# Side-chain changes in an antibody Fv modelled against a DUF86 protein

The target is a bacterial DUF86 domain-containing protein, and the binder is an antibody Fv.

Target sequence: MSSKDQLVLKKIQQHIESILRYCQGVRNFQQFQSDSMLVEATVFNLMQIGELAKVSLSDEAKAQLTAIPWPQLYGMRNRIVHGYAGVNMNIVWDTIQMDLPKLLEELQSIQSEN

Starting heavy and light chains: VH: EVQLVESGGGLVQPGGSLRLSCAASEFTFSSYAMSWVRQAPGKGLEWVSVITARGIINYADSVKGRFTISRDNSKNTLYLQMNSLRAEDTGVYYCARVSFRSYDYWGQGTLVTVSS VL: DIQMTQSPSSLSASVGDRVTITCQASQDIYDNLNWYQQKPGKAPKLLIFDATNLQTGVPSRFSASGSGTDFTFTISSLQPEDIATYYCHQISASGATFGQGTRLEIK

Co-folded model of the target and the binder:
Amino acid sequence: MSSKDQLVLKKIQQHIESILRYCQGVRNFQQFQSDSMLVEATVFNLMQIGELAKVSLSDEAKAQLTAIPWPQLYGMRNRIVHGYAGVNMNIVWDTIQMDLPKLLEELQSIQSEN
Amino acid sequence: EVQLVESGGGLVQPGGSLRLSCAASEFTFSSYAMSWVRQAPGKGLEWVSVITARGIINYADSVKGRFTISRDNSKNTLYLQMNSLRAEDTGVYYCARVSFRSYDYWGQGTLVTVSS
Amino acid sequence: DIQMTQSPSSLSASVGDRVTITCQASQDIYDNLNWYQQKPGKAPKLLIFDATNLQTGVPSRFSASGSGTDFTFTISSLQPEDIATYYCHQISASGATFGQGTRLEIK
């Protein structure tokens, strides 16, 4: 795995950590959706994760990191922003609750090996 | 490979209680949302409950107030406490691991029979 | 709550046939739809996620398409081992919904 790929993985991890930090103390969807700055910051970080994973990370690195479900991760970005319909806040909230904790664990495991 | 093993099913009278367990192995249990899904004999799949890694819990309307989902991350175990059981709760109960809004791994199920 | 309606509820087909199953959601769920196979006496198995993507290890004769509210699952050339009930499904942190299932038999 190249040093460029290692840097991209660290950036993805940092974006996830930022989202989880911003959502610290947010316990339900109504609380989340009522804070427009939180929602915007979260969406930005999710879009960066998707871009880095799809465009910046090499196919060779993804082939080596089989514990990460790359096809499901690529689809996340498209489900969050529905073009003309704007941001799907339920999908953003679900991603934070169901997807990000396990993705963070996998990325931390990779970084600790380096 | 990921393994999920349910236990705790059995025969119980209406109004009774059972506690189901799901032992998880070969993955970082604490990082995954986990769900219970049931299936009545000869019928389809019905979602029961979910608990996320951050501790957010939701229930199907049919079980709210009677069932309690929980997890013990130190024991890699998911639980379902079932109280005030009814005949319509009869079925096979599966635990399932949630990954990007799909159930990528399932246990083999444990049978719960509620009858007089 | 989101309701998922599958069609048909059962069907019989011959080995080699093309089989099509449909699923309708009561509201727009984008591509957030999965397909499962459940063989008699067994736990369900994930075949397709995010409406169109094959899970690792699933044979290429299985495919799916759709987005929004209308989704289609296809077996291009039916095999004897494909006897099963097939379910569509969506999940969120607030809940999950399965279709009522489609029982597939070989003639």

The site is largely helical, taking in Q72, R79 and much of the stretch from I91 to Q108, with loops around R27, P69 and N88. Numbering is sequential along each chain, without an antibody scheme. All structures and effects on binding are computed predictions, not measurements. Each trial modifies the reference, meaning the best design so far, and is compared with it.

## 1. Heavy T28V/S99R/F100N

Heavy T28 rests against target E105, and the heavy S99 backbone hydrogen-bonds to Q72. Heavy F100 lies among target P69, Q72, L73, D99 and K102, its backbone bonded to D99.

Predicted affinity falls sharply, and the variant has no reliable placement. Losing the well-surrounded aromatic ring is a plausible cause, although the three changes cannot be separated.

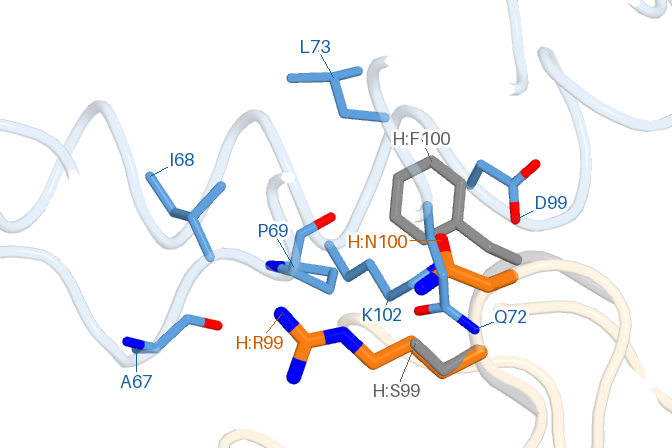
Heavy F100N/S99R overlaid on the reference pose near target P69, Q72 and K102, with old side chains gray, new ones orange and target residues blue. Throughout, dashed lines are the polar contacts of just the one model drawn; the discussion ignores those that don't recur across predictions.

## 2. Heavy A33W/R101T and light D31E

Heavy A33 and R101 both touch target M98. The arginine also forms a salt bridge with target D99 while lying near the like-charged R79, which light D31 contacts.

The combination is predicted to diminish binding greatly, leaving the pose uncertain. Threonine cannot keep the salt bridge, and tryptophan may be too large for the space beside M98.

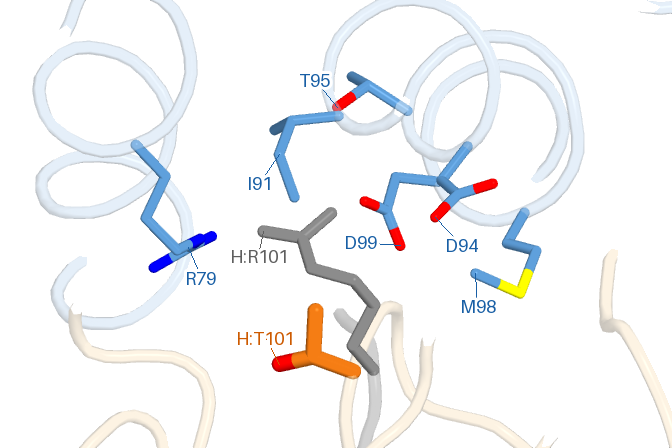
Heavy R101T superimposed on the reference pose, with target R79, M98 and D99.

## 3. Heavy S99R and light Y30K/S92L

Heavy S99 bonds to target Q72 through its backbone. Light Y30 lies against target H82 and N88, hydrogen-bonding to the latter, while light S92 only grazes D94 and M98.

This variant ranks far lower and does not dock convincingly. Two added positive charges may be unwelcome on a surface bearing target R79 and K102.

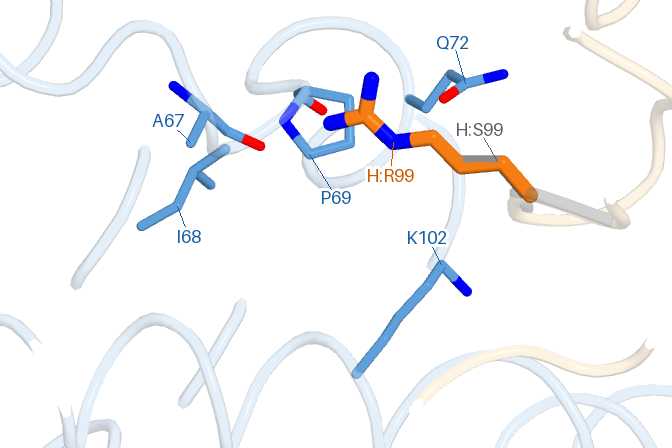
Heavy S99R laid onto the reference pose beside target P69, Q72 and K102.

## 4. Heavy A33Y/S99Q and light Y30H

The replaced residues are heavy A33 on target M98, heavy S99 at Q72, and light Y30 against H82 and N88.

Predicted affinity drops steeply, with no dependable contacts to examine. Both heavy changes enlarge small residues, which suggests crowding, but histidine may also lack the reach of tyrosine toward N88.

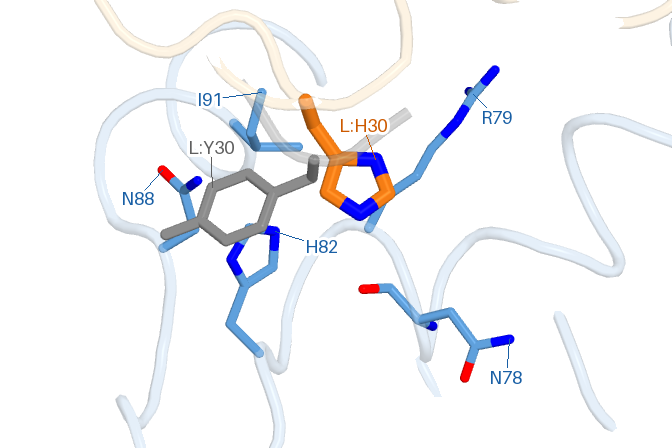
Light Y30H with target R79, H82 and N88.

## 5. Heavy I56F and light N53T/A96S

Heavy I56 leans on target R27. Neither light N53 nor light A96 touches the target consistently.

The design ranks much lower, and its orientation is unresolved. Phenylalanine may fit poorly against the R27 loop, or the light changes may disturb the antibody's own loops. The contacts do not decide the matter.

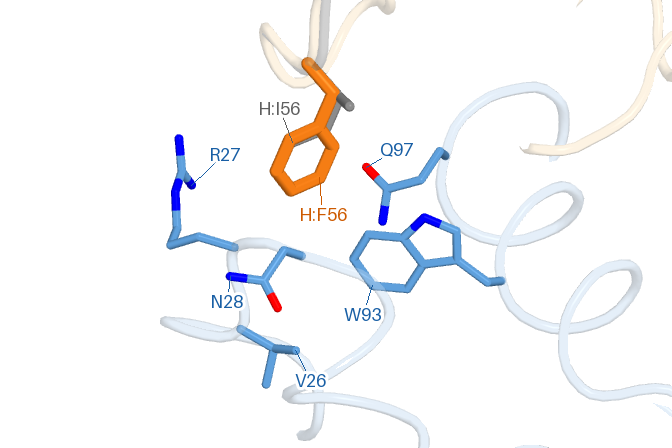
Heavy I56F overlaid on the reference pose near target R27, W93 and Q97.

## 6. Heavy S99K/F100Y/R101S

These consecutive CDR-H3 residues supply the backbone bond to target Q72, the ring between P69 and K102, and the salt bridge to D99, respectively.

A large loss of binding is predicted, and no trustworthy complex emerges. Removing the salt bridge or placing a long cation at heavy position 99 could account for it, and no single change can be blamed.

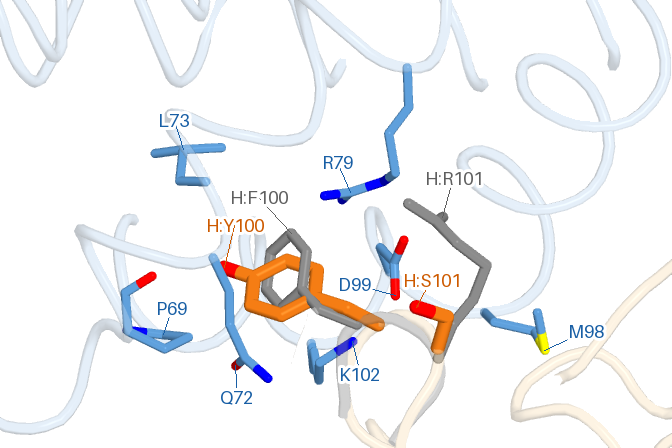
Heavy F100Y/R101S laid onto the reference pose among target P69, R79, D99 and K102.

## 7. Heavy R54K and light Y30P/D50A

Heavy R54 hydrogen-bonds to target Q97 and the C23 backbone. Light Y30 contacts target H82 and N88, and light D50 forms a salt bridge with R79.

Predicted affinity falls a long way, and the placement becomes doubtful. Proline cannot reproduce the tyrosine's hydrogen bond, nor alanine the salt bridge, so the light chain probably loses two anchors together.

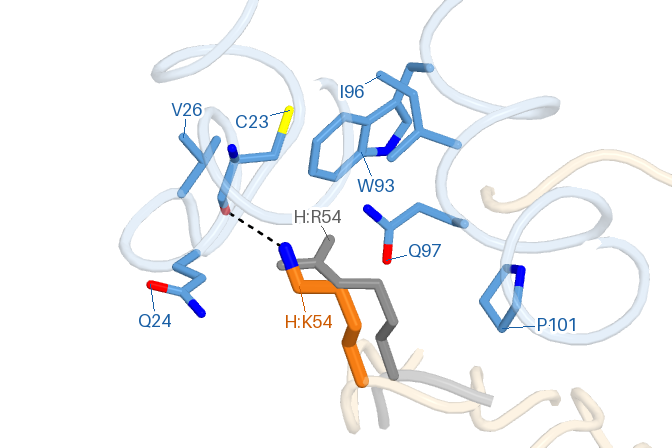
Heavy R54K near target C23, W93 and Q97.

## 8. Light F49Y

Light F49, a framework residue, sits against target P71 and Q72.

The added hydroxyl alone is predicted to diminish binding severely. There is no reliable pose to show why, but the ring's tip may lack room or a partner for a polar group.

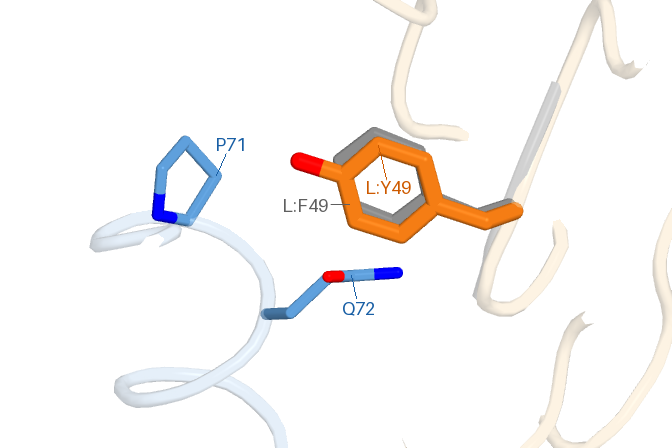
Light F49Y superimposed on the reference pose at target P71 and Q72.

## 9. Light F49M

The same phenylalanine, resting on target P71 and Q72, is exchanged for a flexible nonpolar side chain.

Methionine ranks far lower and yields no settled arrangement. Together with the tyrosine result, this suggests that the patch needs a flat, unsubstituted ring, and that hydrophobicity alone is insufficient.

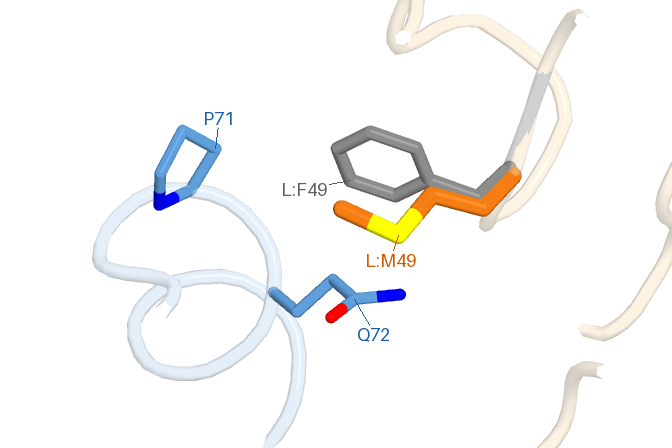
Light F49M overlaid on the reference pose at target P71 and Q72.

## 10. Light A93L

Light A93 in CDR-L3 touches target M98 and hydrogen-bonds to D94 through its backbone.

Predicted affinity falls markedly, and the pose is no longer secure. A backbone bond requires close approach, so leucine may hold the loop too far from the helix.

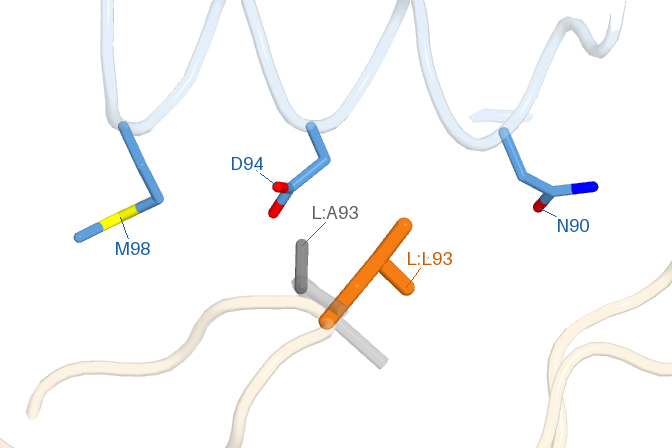
Light A93L with target N90, D94 and M98.

## 11. Light A93K

Lysine replaces the same alanine beside target D94 and M98.

This change is predicted to diminish binding heavily, with no well-defined complex. Although lysine could in principle pair with D94, its resemblance to the leucine result points to limited space. The design carried forward is still the starting one.

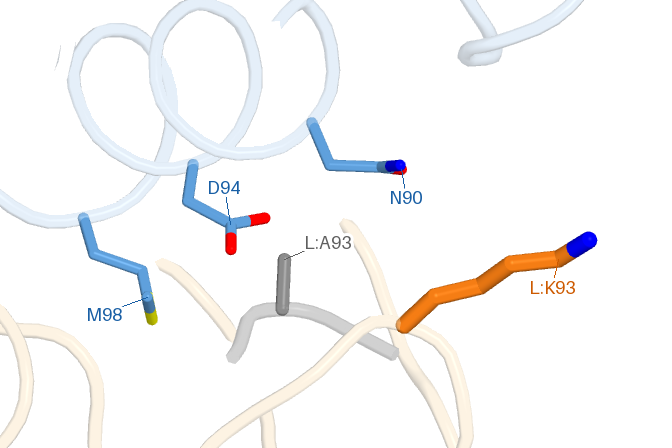
Light A93K laid onto the reference pose near target N90, D94 and M98.

## 12. Heavy R101N

Heavy R101 lies on target M98 and pairs with D99, but sits close to the positive R79.

With asparagine the design ranks far lower and cannot be placed reliably. The salt bridge and long side chain apparently outweigh any repulsion from R79, which also fits the threonine and serine variants of trials 2 and 6.

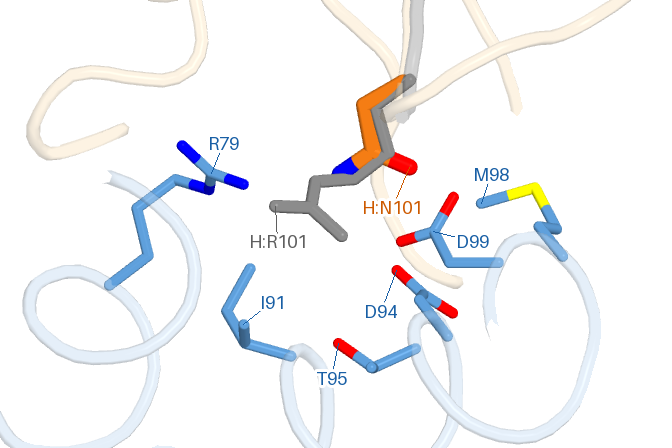
Heavy R101N superimposed on the reference pose among target R79, M98 and D99.

## 13. Heavy R54G and light N32Y/S92G

Heavy R54 bonds to target Q97 and the C23 backbone. Light N32 has no lasting target contact, and light S92 merely brushes D94 and M98.

Predicted affinity rises, and this design becomes the reference. Light Y32 now meets target Q72, R79 and I91, and light Y30 also reaches R79. Heavy R101 gains packing against D94 and D99 and is no longer close to R79. Heavy G54 makes no regular contact, while light G92 remains marginal.

The new ring may fill a gap at R79, whose flat guanidinium group suits aromatic neighbours, although the glycines could also help the loops settle. The hydrogen bonds of heavy R54 appear dispensable in this combination.

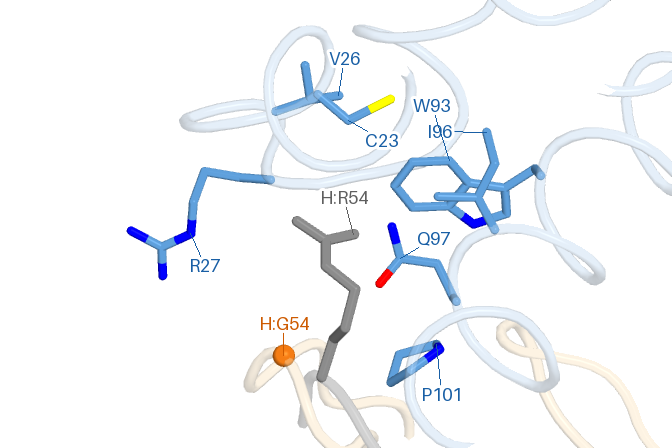
Heavy R54G near target C23, Q97 and P101.

## 14. Heavy F100Y

In the new reference, heavy F100 nestles among target P69, D99, K102 and L103.

The change is predicted to boost binding and is carried forward. Tyrosine keeps all these contacts and adds a hydrogen bond to target E106, the likely source of the gain. The same change appeared in trial 6, so that loss probably arose from its companions or the different background.

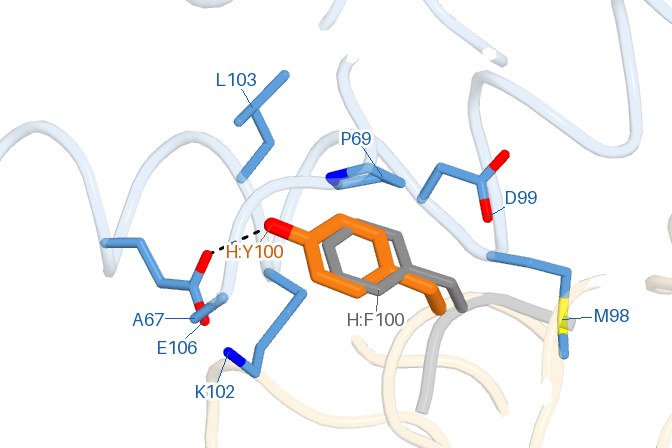
Heavy F100Y among target P69, D99, K102, L103 and E106.

## 15. Heavy Y100L and light G92D/S94N

Heavy Y100 occupies the pocket at target P69 and L103 and bonds to E106. Light G92 skims target D94 and M98, and light S94 skims D94.

Predicted affinity falls drastically, the pose becomes indeterminate, and the reference stands. Leucine gives up both ring and hydroxyl, while the new aspartate may be repelled by target D94. Either could contribute.

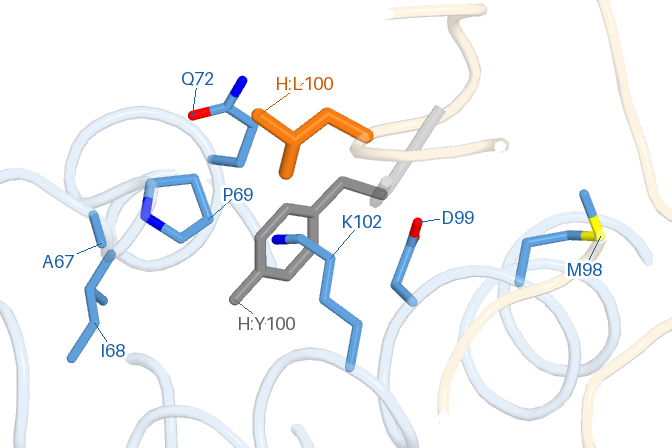
Heavy Y100L near target P69, D99 and K102.

## 16. Heavy T28R/Y32S and light S94T

In the reference, heavy T28 touches and hydrogen-bonds to target E105, and heavy Y32 does likewise with K102. Light S94 makes only glancing contact with target D94.

The variant ranks higher and becomes the reference. Heavy R28 lies against E105 without a modelled salt bridge, heavy S32 has no persistent contact, and light T94 grazes W93 and D94. Heavy R97 now sits near the like-charged target K102.

Arginine may offer general charge complementarity to E105, but with both hydrogen bonds lost, the contacts do not readily explain the gain.

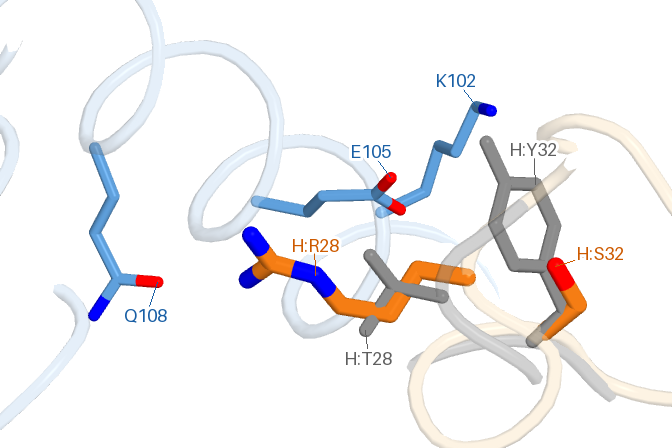
Heavy T28R/Y32S with target K102, E105 and Q108.

## The resulting design and what the target favors

The best design is that of trial 16, carrying heavy T28R/Y32S/R54G/F100Y and light N32Y/S92G/S94T. It ranks far higher than the start, and its interface is predicted with confidence.

Final sequences: VH: EVQLVESGGGLVQPGGSLRLSCAASEFRFSSSAMSWVRQAPGKGLEWVSVITAGGIINYADSVKGRFTISRDNSKNTLYLQMNSLRAEDTGVYYCARVSYRSYDYWGQGTLVTVSS VL: DIQMTQSPSSLSASVGDRVTITCQASQDIYDYLNWYQQKPGKAPKLLIFDATNLQTGVPSRFSASGSGTDFTFTISSLQPEDIATYYCHQIGATGATFGQGTRLEIK

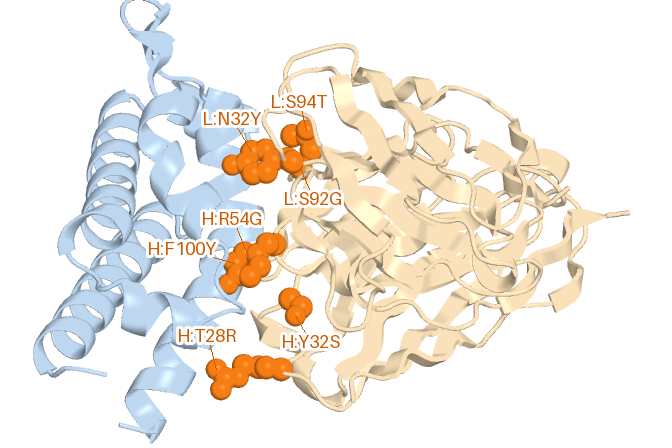
The whole final complex, with the target pale blue, the binder pale orange and side chains that differ from the start as orange spheres.

The predictions favor an interface centred on CDR-H3. Heavy position 100 is best served by tyrosine, whose ring sits among target P69, K102 and L103 while its hydroxyl reaches E106. Heavy position 101 favors arginine, lying across target M98 and pairing with D99.

On the light chain, the favored design surrounds target R79 with aromatic and acidic side chains: Y30, Y32 and D31, the last now forming the salt bridge. Light D50 bonds to target Q72, and light Y30 to N88. Single changes support keeping phenylalanine at light position 49 and a small alanine at light position 93, close to target D94 and M98. At the edges, heavy I56 covers target R27, W93 and Q97, and heavy R28 meets E105.

The clearest things to avoid are larger side chains at light 93, tyrosine or methionine at light 49, and loss of the arginine at heavy 101. Enlarging heavy A33 or S99, replacing light Y30 and removing the ring at heavy 100 also accompany large predicted losses, but only in combinations, so those warnings are less certain.